Scientist: Which surface of the target, a GCN5 N-acetyltransferase from Deinococcus, does this minibinder cover?

The target is MTTAFHVVPFSPEYDSSAFESLDQHLTAYLKEGRAQRDLSTGQAAVFLMVDEAERVQGYYTLSSASVPRKEAFSGTQARKFPYPQVAVTLLGRVAIHKDLRGQGIGTDLILHALRQAARAAETVASYAVILDAKKVTALYARLGFVPFKDQPLKLFLPIETIRQLP

The starting binder is GKTYENAVLSVTKNKVNLRVIRGDSEEIVLMPADEFERRAKKALKEAETEEDKEKVRRMLEFLKIERKAPTGEGFPTKLPEKIINILTGN

In silico complex, binder last:
């Protein structure tokens, strides 16, 4: 069976009623109005993956953030930054419908998010995309994500590296 | 001139993930690997230049390799809209 999806900016016109991921908190974020609130209060940009019936099948969020250079980078790496806080972009949430797992869709959404972040970095400076991983660090390692100093599940990917991705 | 679109092919088990980037929009198409092969063979016949035919041949070779030893890596290429439409079913 052939299925097509499109990634679009958040709109309440898209149907999230049947969306269900493996993480109930990520499901609730979309279905209980929190995504709309984050968007309207400037806390996150939200992007939806929708099918041909305009039903939501996945999403991600991007936010501006900063991280202490001493927590994120080794001493040698940290010295290149002139300030104690480093401007970054947070990939705060990524979710797909539980039935879409194992088909590369999660990777597609992450790659879309990385391109959006790199585009935004052209006008609002950001050194890297960061995320908090729960598991699946092999996927993020394949994309080139590197752990923070002493925090193996906090990861970053420099914007300059993202611009070199296909 | 023709408009060329970015496409990235990846293979997961017996399925194909074809990601098409058209300016600011993105389409992701999932289909059985055999269906993609059928469409790619049609696209090979309908491609108008030898350069475009070679791109489609490389996609077919990538499919063959990945089905035998999946890595999950993407195969990026640029194809004219006519060929993209054949592959996506649009």
């Amino acid at each position: 069976m052939t299925t097509a999806f499109h990634v679009v900016p958040f709109s309440p016109e898209y149907d999230s009623s049947a969306f269900e991921s493996l993480d109930q908190h990520l499901t609730a974020y979309l279905k209980e109005g929190r995504a709309q609130r984050d968007l309207s209060t400037g806390q996150a940009a939200v992007f939806l993956m929708v099918d041909e019936a305009e039903r939501v099948q996945g999403y991600y969020t991007l936010s501006s953030a900063s991280v202490p250079r001493k927590e994120a980078f080794s001493g040698t790496q940290a010295r290149k930054f002139p300030y104690p806080q480093v401007a970054v972009t947070l990939l705060g949430r990524v979710a797909i419908h539980k039935d879409l797992r194992g088909q590369g869709i999660g990777t597609d959404l992450i790659l879309h998010a990385l391109r959006q972040a790199a585009r935004a970095a052209e006008t609002v400076a950001s050194y890297a995309v960061i995320l908090d991983a729960k598991k699946v660090t092999a996927l993020y390692a394949r994309l080139g994500f590197v752990p923070f100093k002493d925090q193996p599940l906090k990861l970053f990917l420099p914007i300059e590296t993202i611009r070199q991705l296909p | 001139g023709k408009t060329y679109e970015n496409a990235v092919l990846s293979v997961t088990k017996n399925k194909v993930n074809l990601r098409v980037i058209r300016g600011d929009s993105e389409e992701i198409v999932l289909m059985p690997a055999d269906e993609f092969e059928r469409r790619a063979k049609k696209a090979l016949k309908e491609a108008e230049t030898e350069e475009d035919k070679e791109k489609v041949r490389r996609m077919l070779e990538f499919l063959k390799i990945e089905r035998k030893a999946p890595t999950g890596e993407g195969f990026p290429t640029k194809l004219p809209e006519k060929i993209i439409n054949i592959l996506t079913g649009n």

Colleague: It covers the target's N-terminal strand, a neighbouring helix and the loop leading into that helix. All structures and binding effects here are computed, not measured. Each variant makes swaps in the template, the best binder so far.

Scientist: Which way does binding move with phenylalanine in place of Ile21 and asparagine in place of Ile28?

Colleague: Sharply downward, in the prediction. Ile21 rests against target Arg115, and Ile28 against target Phe5 and Asp108. The variant has no reliable placement. A polar group beside Phe5 may be costly, but either swap could be responsible.

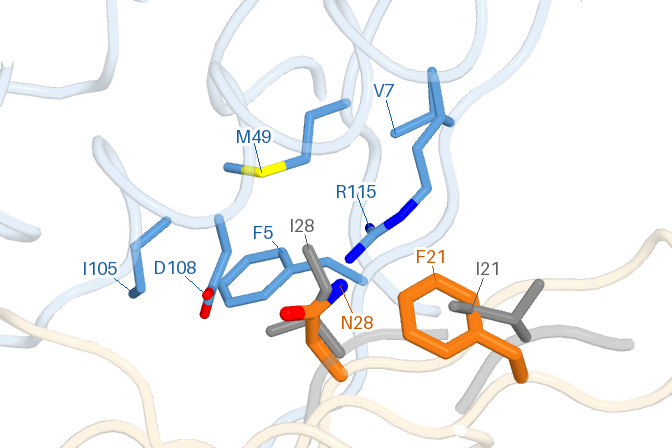
Asparagine in place of Ile28 and phenylalanine in place of Ile21 near target Phe5, Asp108 and Arg115, with old side chains gray, new ones orange and target residues blue. The close-ups each come from a single predicted structure, whose polar contacts are dashed; some don't hold up in repeat predictions, and the text doesn't count them.

Scientist: Is binding lost with leucine in place of Asn17 and alanine in place of Pro32?

Colleague: Yes, predicted binding declines steeply, and no convincing complex emerges. Asn17 hydrogen-bonds to target Asp108 and the Gln103 backbone, which leucine's side chain cannot do. Pro32 only grazes the target, making it the lesser suspect.

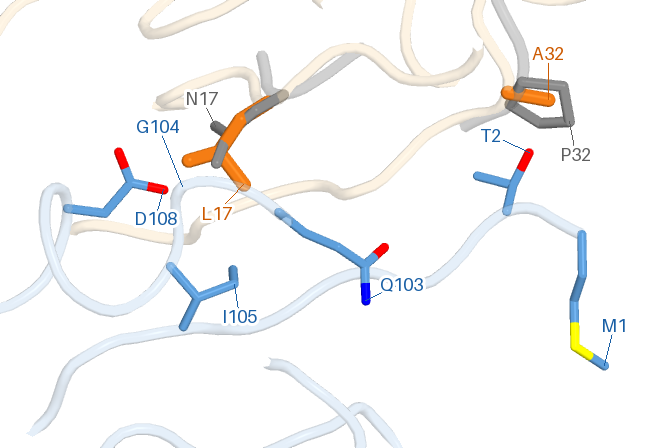
Leucine in place of Asn17 and alanine in place of Pro32, overlaid on the earlier pose near target Thr2, Gln103 and Asp108.

Scientist: Is tyrosine in place of Glu26 harmful or helpful?

Colleague: Very harmful, the prediction says. Glu26 lies against target His112 and forms a salt bridge with Arg115. Tyrosine removes the charge and adds a rigid ring that may fit poorly, though the variant's position is too uncertain to tell.

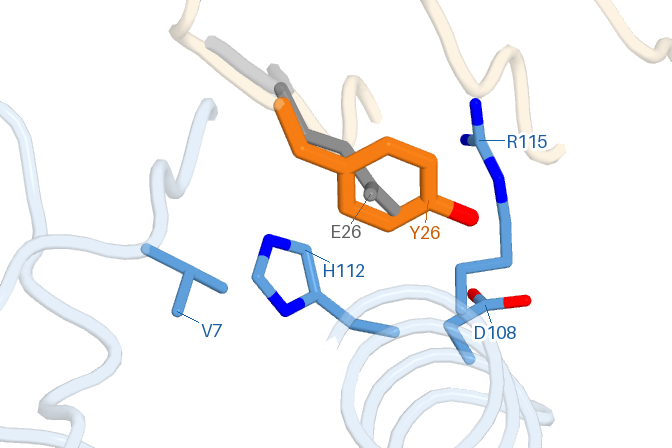
Tyrosine in place of Glu26, near target His112 and Arg115.

Scientist: Where does binding go with asparagine in place of Glu27 and isoleucine in place of Pro32?

Colleague: Far downward, as modelled. Glu27 touches target His6, and Pro32 brushes target Met1 and Thr2. The variant docks unreliably, which these modest contacts don't explain.

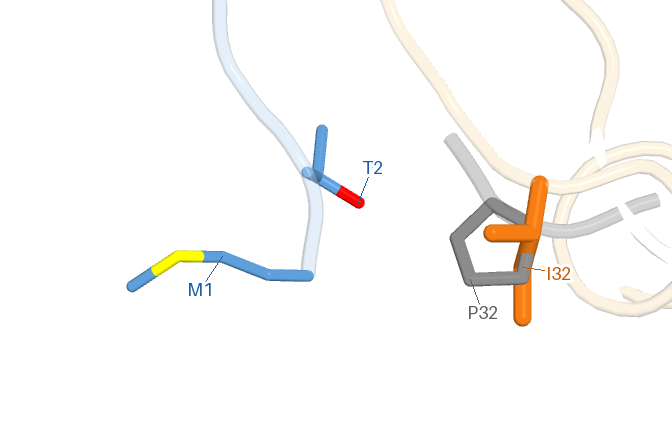
Isoleucine in place of Pro32, overlaid on the earlier pose near target Met1 and Thr2.

Scientist: Is binding lost with isoleucine in place of Val29?

Colleague: No, a large gain is predicted, and this becomes the template. Valine only skims the target's N-terminal strand, whereas isoleucine settles against its Ala4, although binder Glu27 leaves target His6. The extra carbon may make the paired strands fit more snugly.

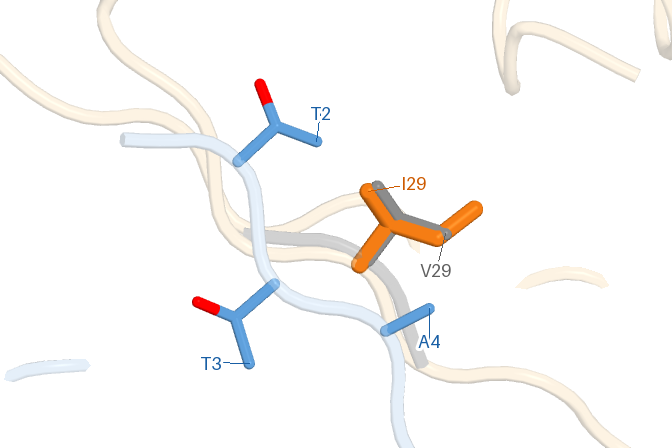
Isoleucine in place of Val29, beside target Thr2, Thr3 and Ala4.

Scientist: Is threonine in place of Ile21, with valine in place of Ile29, harmful or helpful?

Colleague: Strongly harmful, by the prediction. Thr21 loses the contact with target Arg115, and Val29 meets target His6 instead of Ala4. The binder shifts: its Lys15 gains a salt bridge to target Asp108 while its Arg19 loses one, and its Asn17 releases the target's Gln103 backbone.

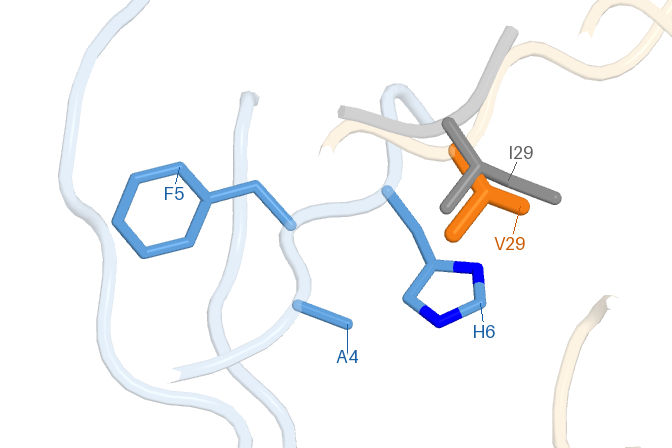
Valine in place of Ile29 near target Ala4, Phe5 and His6, with the old binder overlaid on the new pose.

Scientist: Which way does binding move with threonine in place of both Ser10 and Ile21?

Colleague: Downward, as computed. Position 10 has no lasting target contact either way. Thr21 again misses target Arg115, and binder Ile29 comes off target Ala4. Threonine may be too small to reach the arginine.

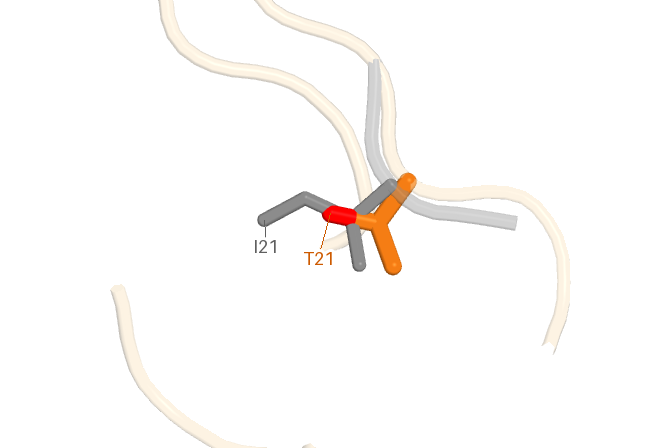
Threonine in place of Ile21, with the old binder overlaid on the new pose.

Scientist: Is binding lost with valine in place of the binder's Thr3 and lysine in place of Asn17?

Colleague: Yes, predicted binding declines. Neither residue at position 3 holds onto the target. Lys17 keeps the bond to the target's Gln103 backbone, adds one to Gly104 and forms a salt bridge with Asp108. However, binder Leu30 loses target Gln103, so accommodating the longer side chain may disturb nearby packing.

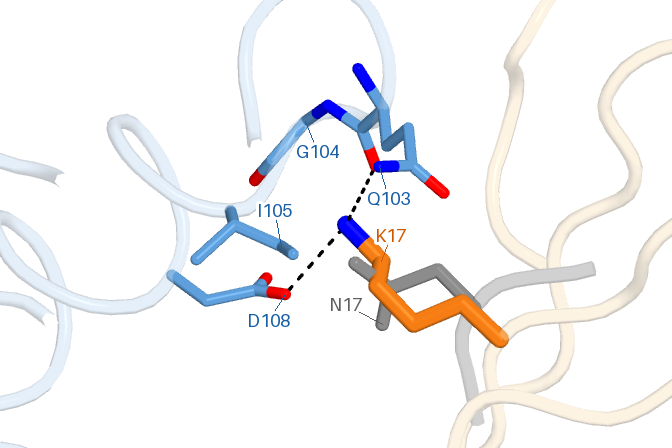
Lysine in place of Asn17, near target Gln103, Gly104 and Asp108.

Scientist: Is methionine in place of Glu26, with valine in place of Glu27, harmful or helpful?

Colleague: Helpful, the prediction suggests, and both enter the template. Met26 gives up the salt bridge to target Arg115 but lies along that helix's Asp108, Leu111 and His112, perhaps bending where tyrosine cannot. Valine suits a strand, and position 27 now touches target His6 instead of Ala4. Binder Asp24 also reaches target Arg119. Neither swap can be credited alone.

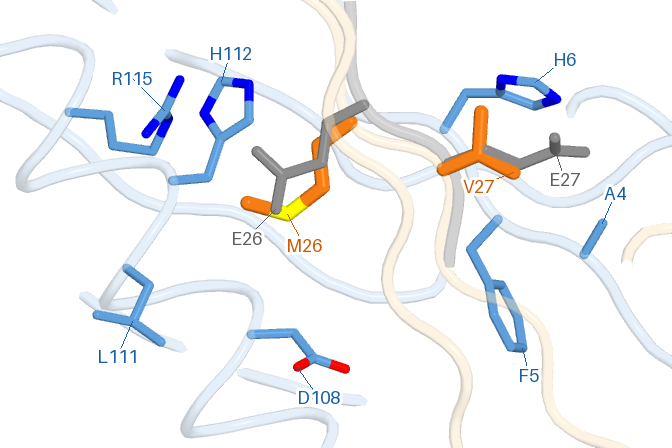
Methionine in place of Glu26 and valine in place of Glu27, near target His6, Asp108, Leu111 and His112.

Scientist: In what direction, if any, does isoleucine in place of Asn17 move binding?

Colleague: Steeply downward, as predicted. Isoleucine leans on target Gln103 but forfeits the hydrogen bonds to its backbone and to Asp108. This lone swap suggests that the site needs a polar partner.

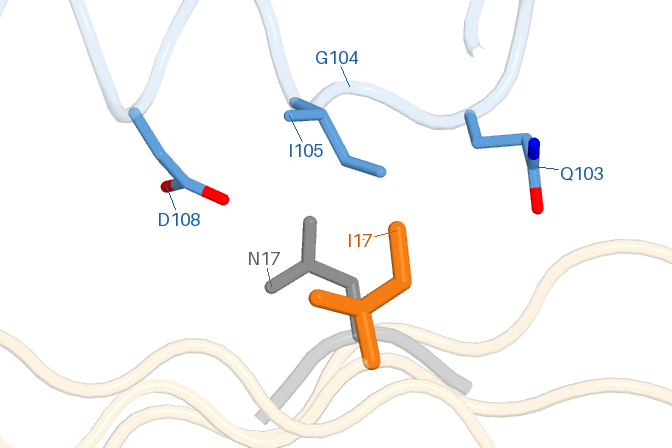
Isoleucine in place of Asn17, near target Gln103 and Asp108.

Scientist: Is binding lost with methionine in place of Leu30 and aspartate in place of Glu35?

Colleague: Yes, modelled binding falls greatly. Met30 keeps leucine's backbone bond to target Thr3 and its packing against Phe5, Gln103 and Ile105. Position 35 grazes target Met1 instead of Thr2. Binder Met26 loses target Asp108, but other contacts appear, leaving the size of the drop unexplained.

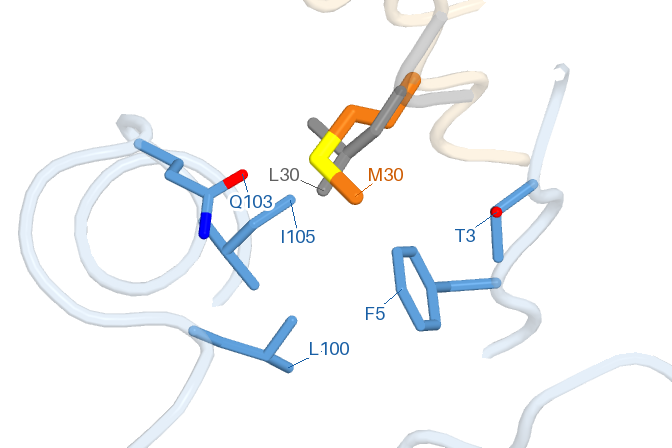
Methionine in place of Leu30, near target Thr3, Phe5, Gln103 and Ile105.

Scientist: Is alanine in place of Gly1, with leucine in place of Ile28, harmful or helpful?

Colleague: Severely harmful, as computed. Position 1 makes no stable target contact. Leu28 retains the backbone bond to target Phe5 and adds packing against Ile105, while binder Leu30 and Pro32 lose target Gln103 and Met1, respectively. Isoleucine branches closer to the backbone, which may support this strand better.

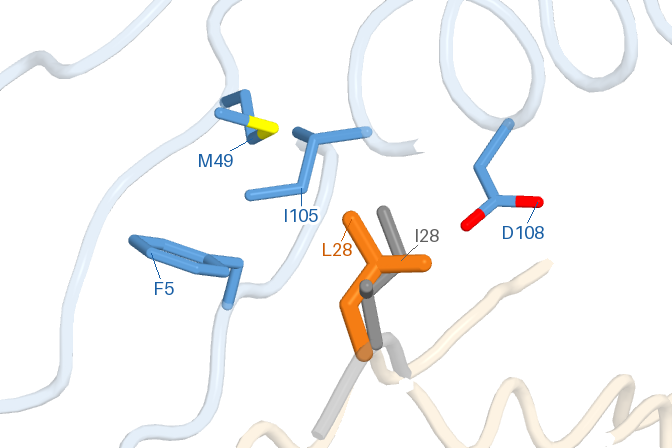
Leucine in place of Ile28, near target Phe5, Ile105 and Asp108.

Scientist: Where does binding go with leucine in place of Gly23 and aspartate in place of Ile28?

Colleague: Far downward in the prediction, with no dependable docking. Gly23 has no persistent target contact in the template. Aspartate would put a negative charge against the target's hydrophobic Phe5 and acidic Asp108, a plausible penalty, though losing a flexible loop glycine could also matter.

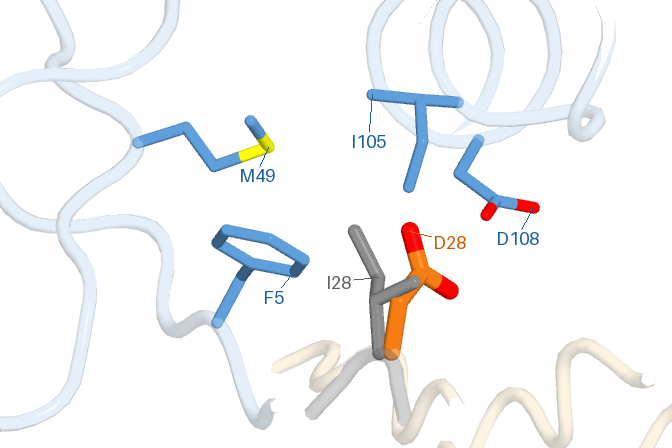
Aspartate in place of Ile28, overlaid on the earlier pose near target Phe5 and Asp108.

Scientist: Is binding lost with glutamine in place of Ile21 and histidine in place of Ile29?

Colleague: No, predicted binding is roughly preserved, and the template stays. Gln21 replaces packing against target Arg115 with a hydrogen bond, while His29 only brushes target Ala4. Binder Arg39 gains a hydrogen bond to target Thr2, so gains may offset losses.

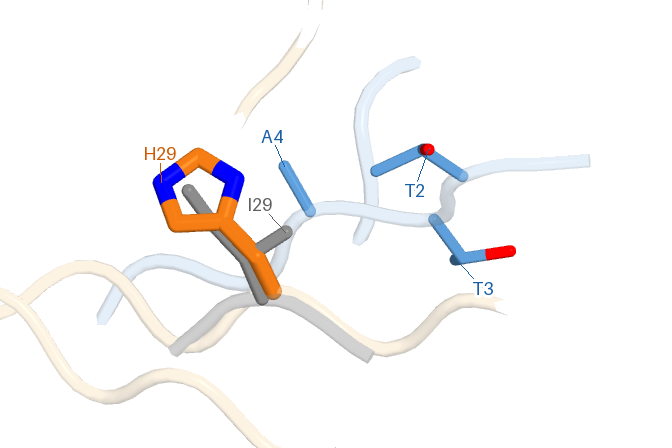
Histidine in place of Ile29, beside target Thr2, Thr3 and Ala4.

Scientist: Is leucine in place of both Asn6 and Lys15 harmful or helpful?

Colleague: Helpful, as modelled, and both join the template. Before and after, position 6 lacks a lasting contact and position 15 merely skims target Gln103. Elsewhere, binder Val11, Arg19 and Glu35 gain contacts with target Gln103, Leu111 and Thr2, respectively. The benefit may be indirect, through the binder's own sheet, and could come from either swap.

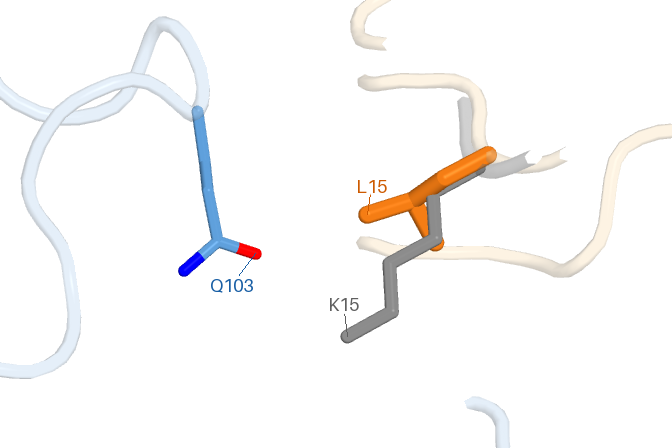
Leucine in place of Lys15, near target Gln103.

Scientist: In what direction, if any, does aspartate in place of Glu5 move binding?

Colleague: Predicted binding stays about level, and the template is unchanged. The shorter side chain loses contact with target Pro166, while binder Pro32 picks up target Thr2. The Pro166 contact from this position seems dispensable.

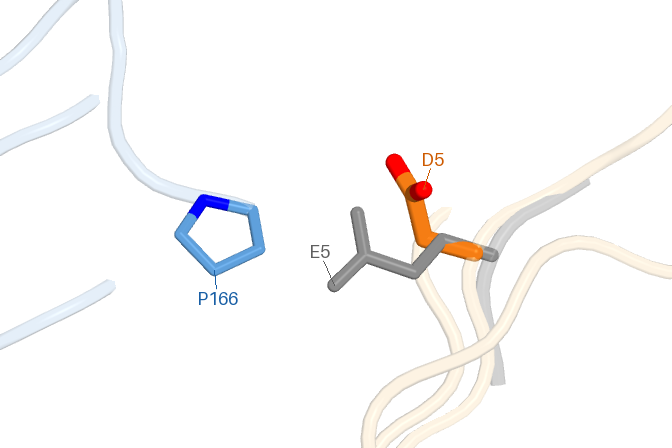
Aspartate in place of Glu5, near target Pro166.

Scientist: Which design is best overall?

Colleague: The one carrying Leu6, Leu15, Met26, Val27 and Ile29. It has a confidently modelled interface and is predicted to bind far better than the starting binder.

Its sequence is GKTYELAVLSVTKNLVNLRVIRGDSMVIILMPADEFERRAKKALKEAETEEDKEKVRRMLEFLKIERKAPTGEGFPTKLPEKIINILTGN

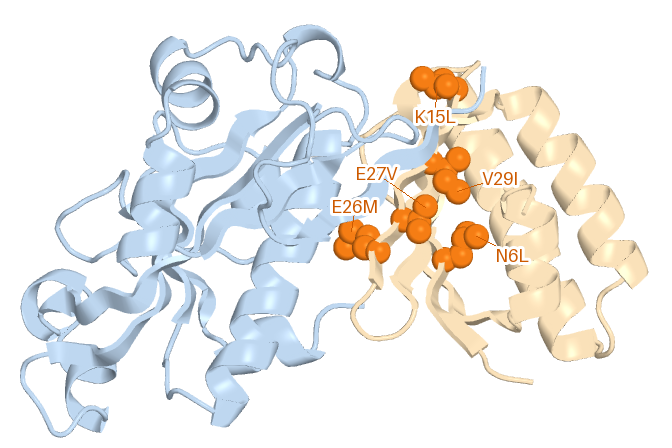
The whole final complex, with the target pale blue, the binder pale orange and side chains that differ from the start as orange spheres.

Scientist: What does this target want from a binder?

Colleague: The predictions favor a strand paired with the target's own, with binder Ile28 and Leu30 bonding to the backbone of target Phe5 and Thr3 and both packing against Phe5. Beside them, isoleucine beats valine at position 29. Along the target's loop and helix, they favor a compact hydrogen-bonding Asn17, Arg19 paired with target Asp108, a side chain at 21 that reaches target Arg115, and flexible, hydrophobic Met26 together with Val27. Leucines at 6 and 15 are favored as a pair.

They argue against hydrophobic residues at 17, tyrosine at 26 and, less certainly because those swaps come in pairs, threonine at 21 or polar residues at 28. Even conservative swaps at 28 and 30 deserve caution, since keeping the contacts does not guarantee keeping the predicted binding.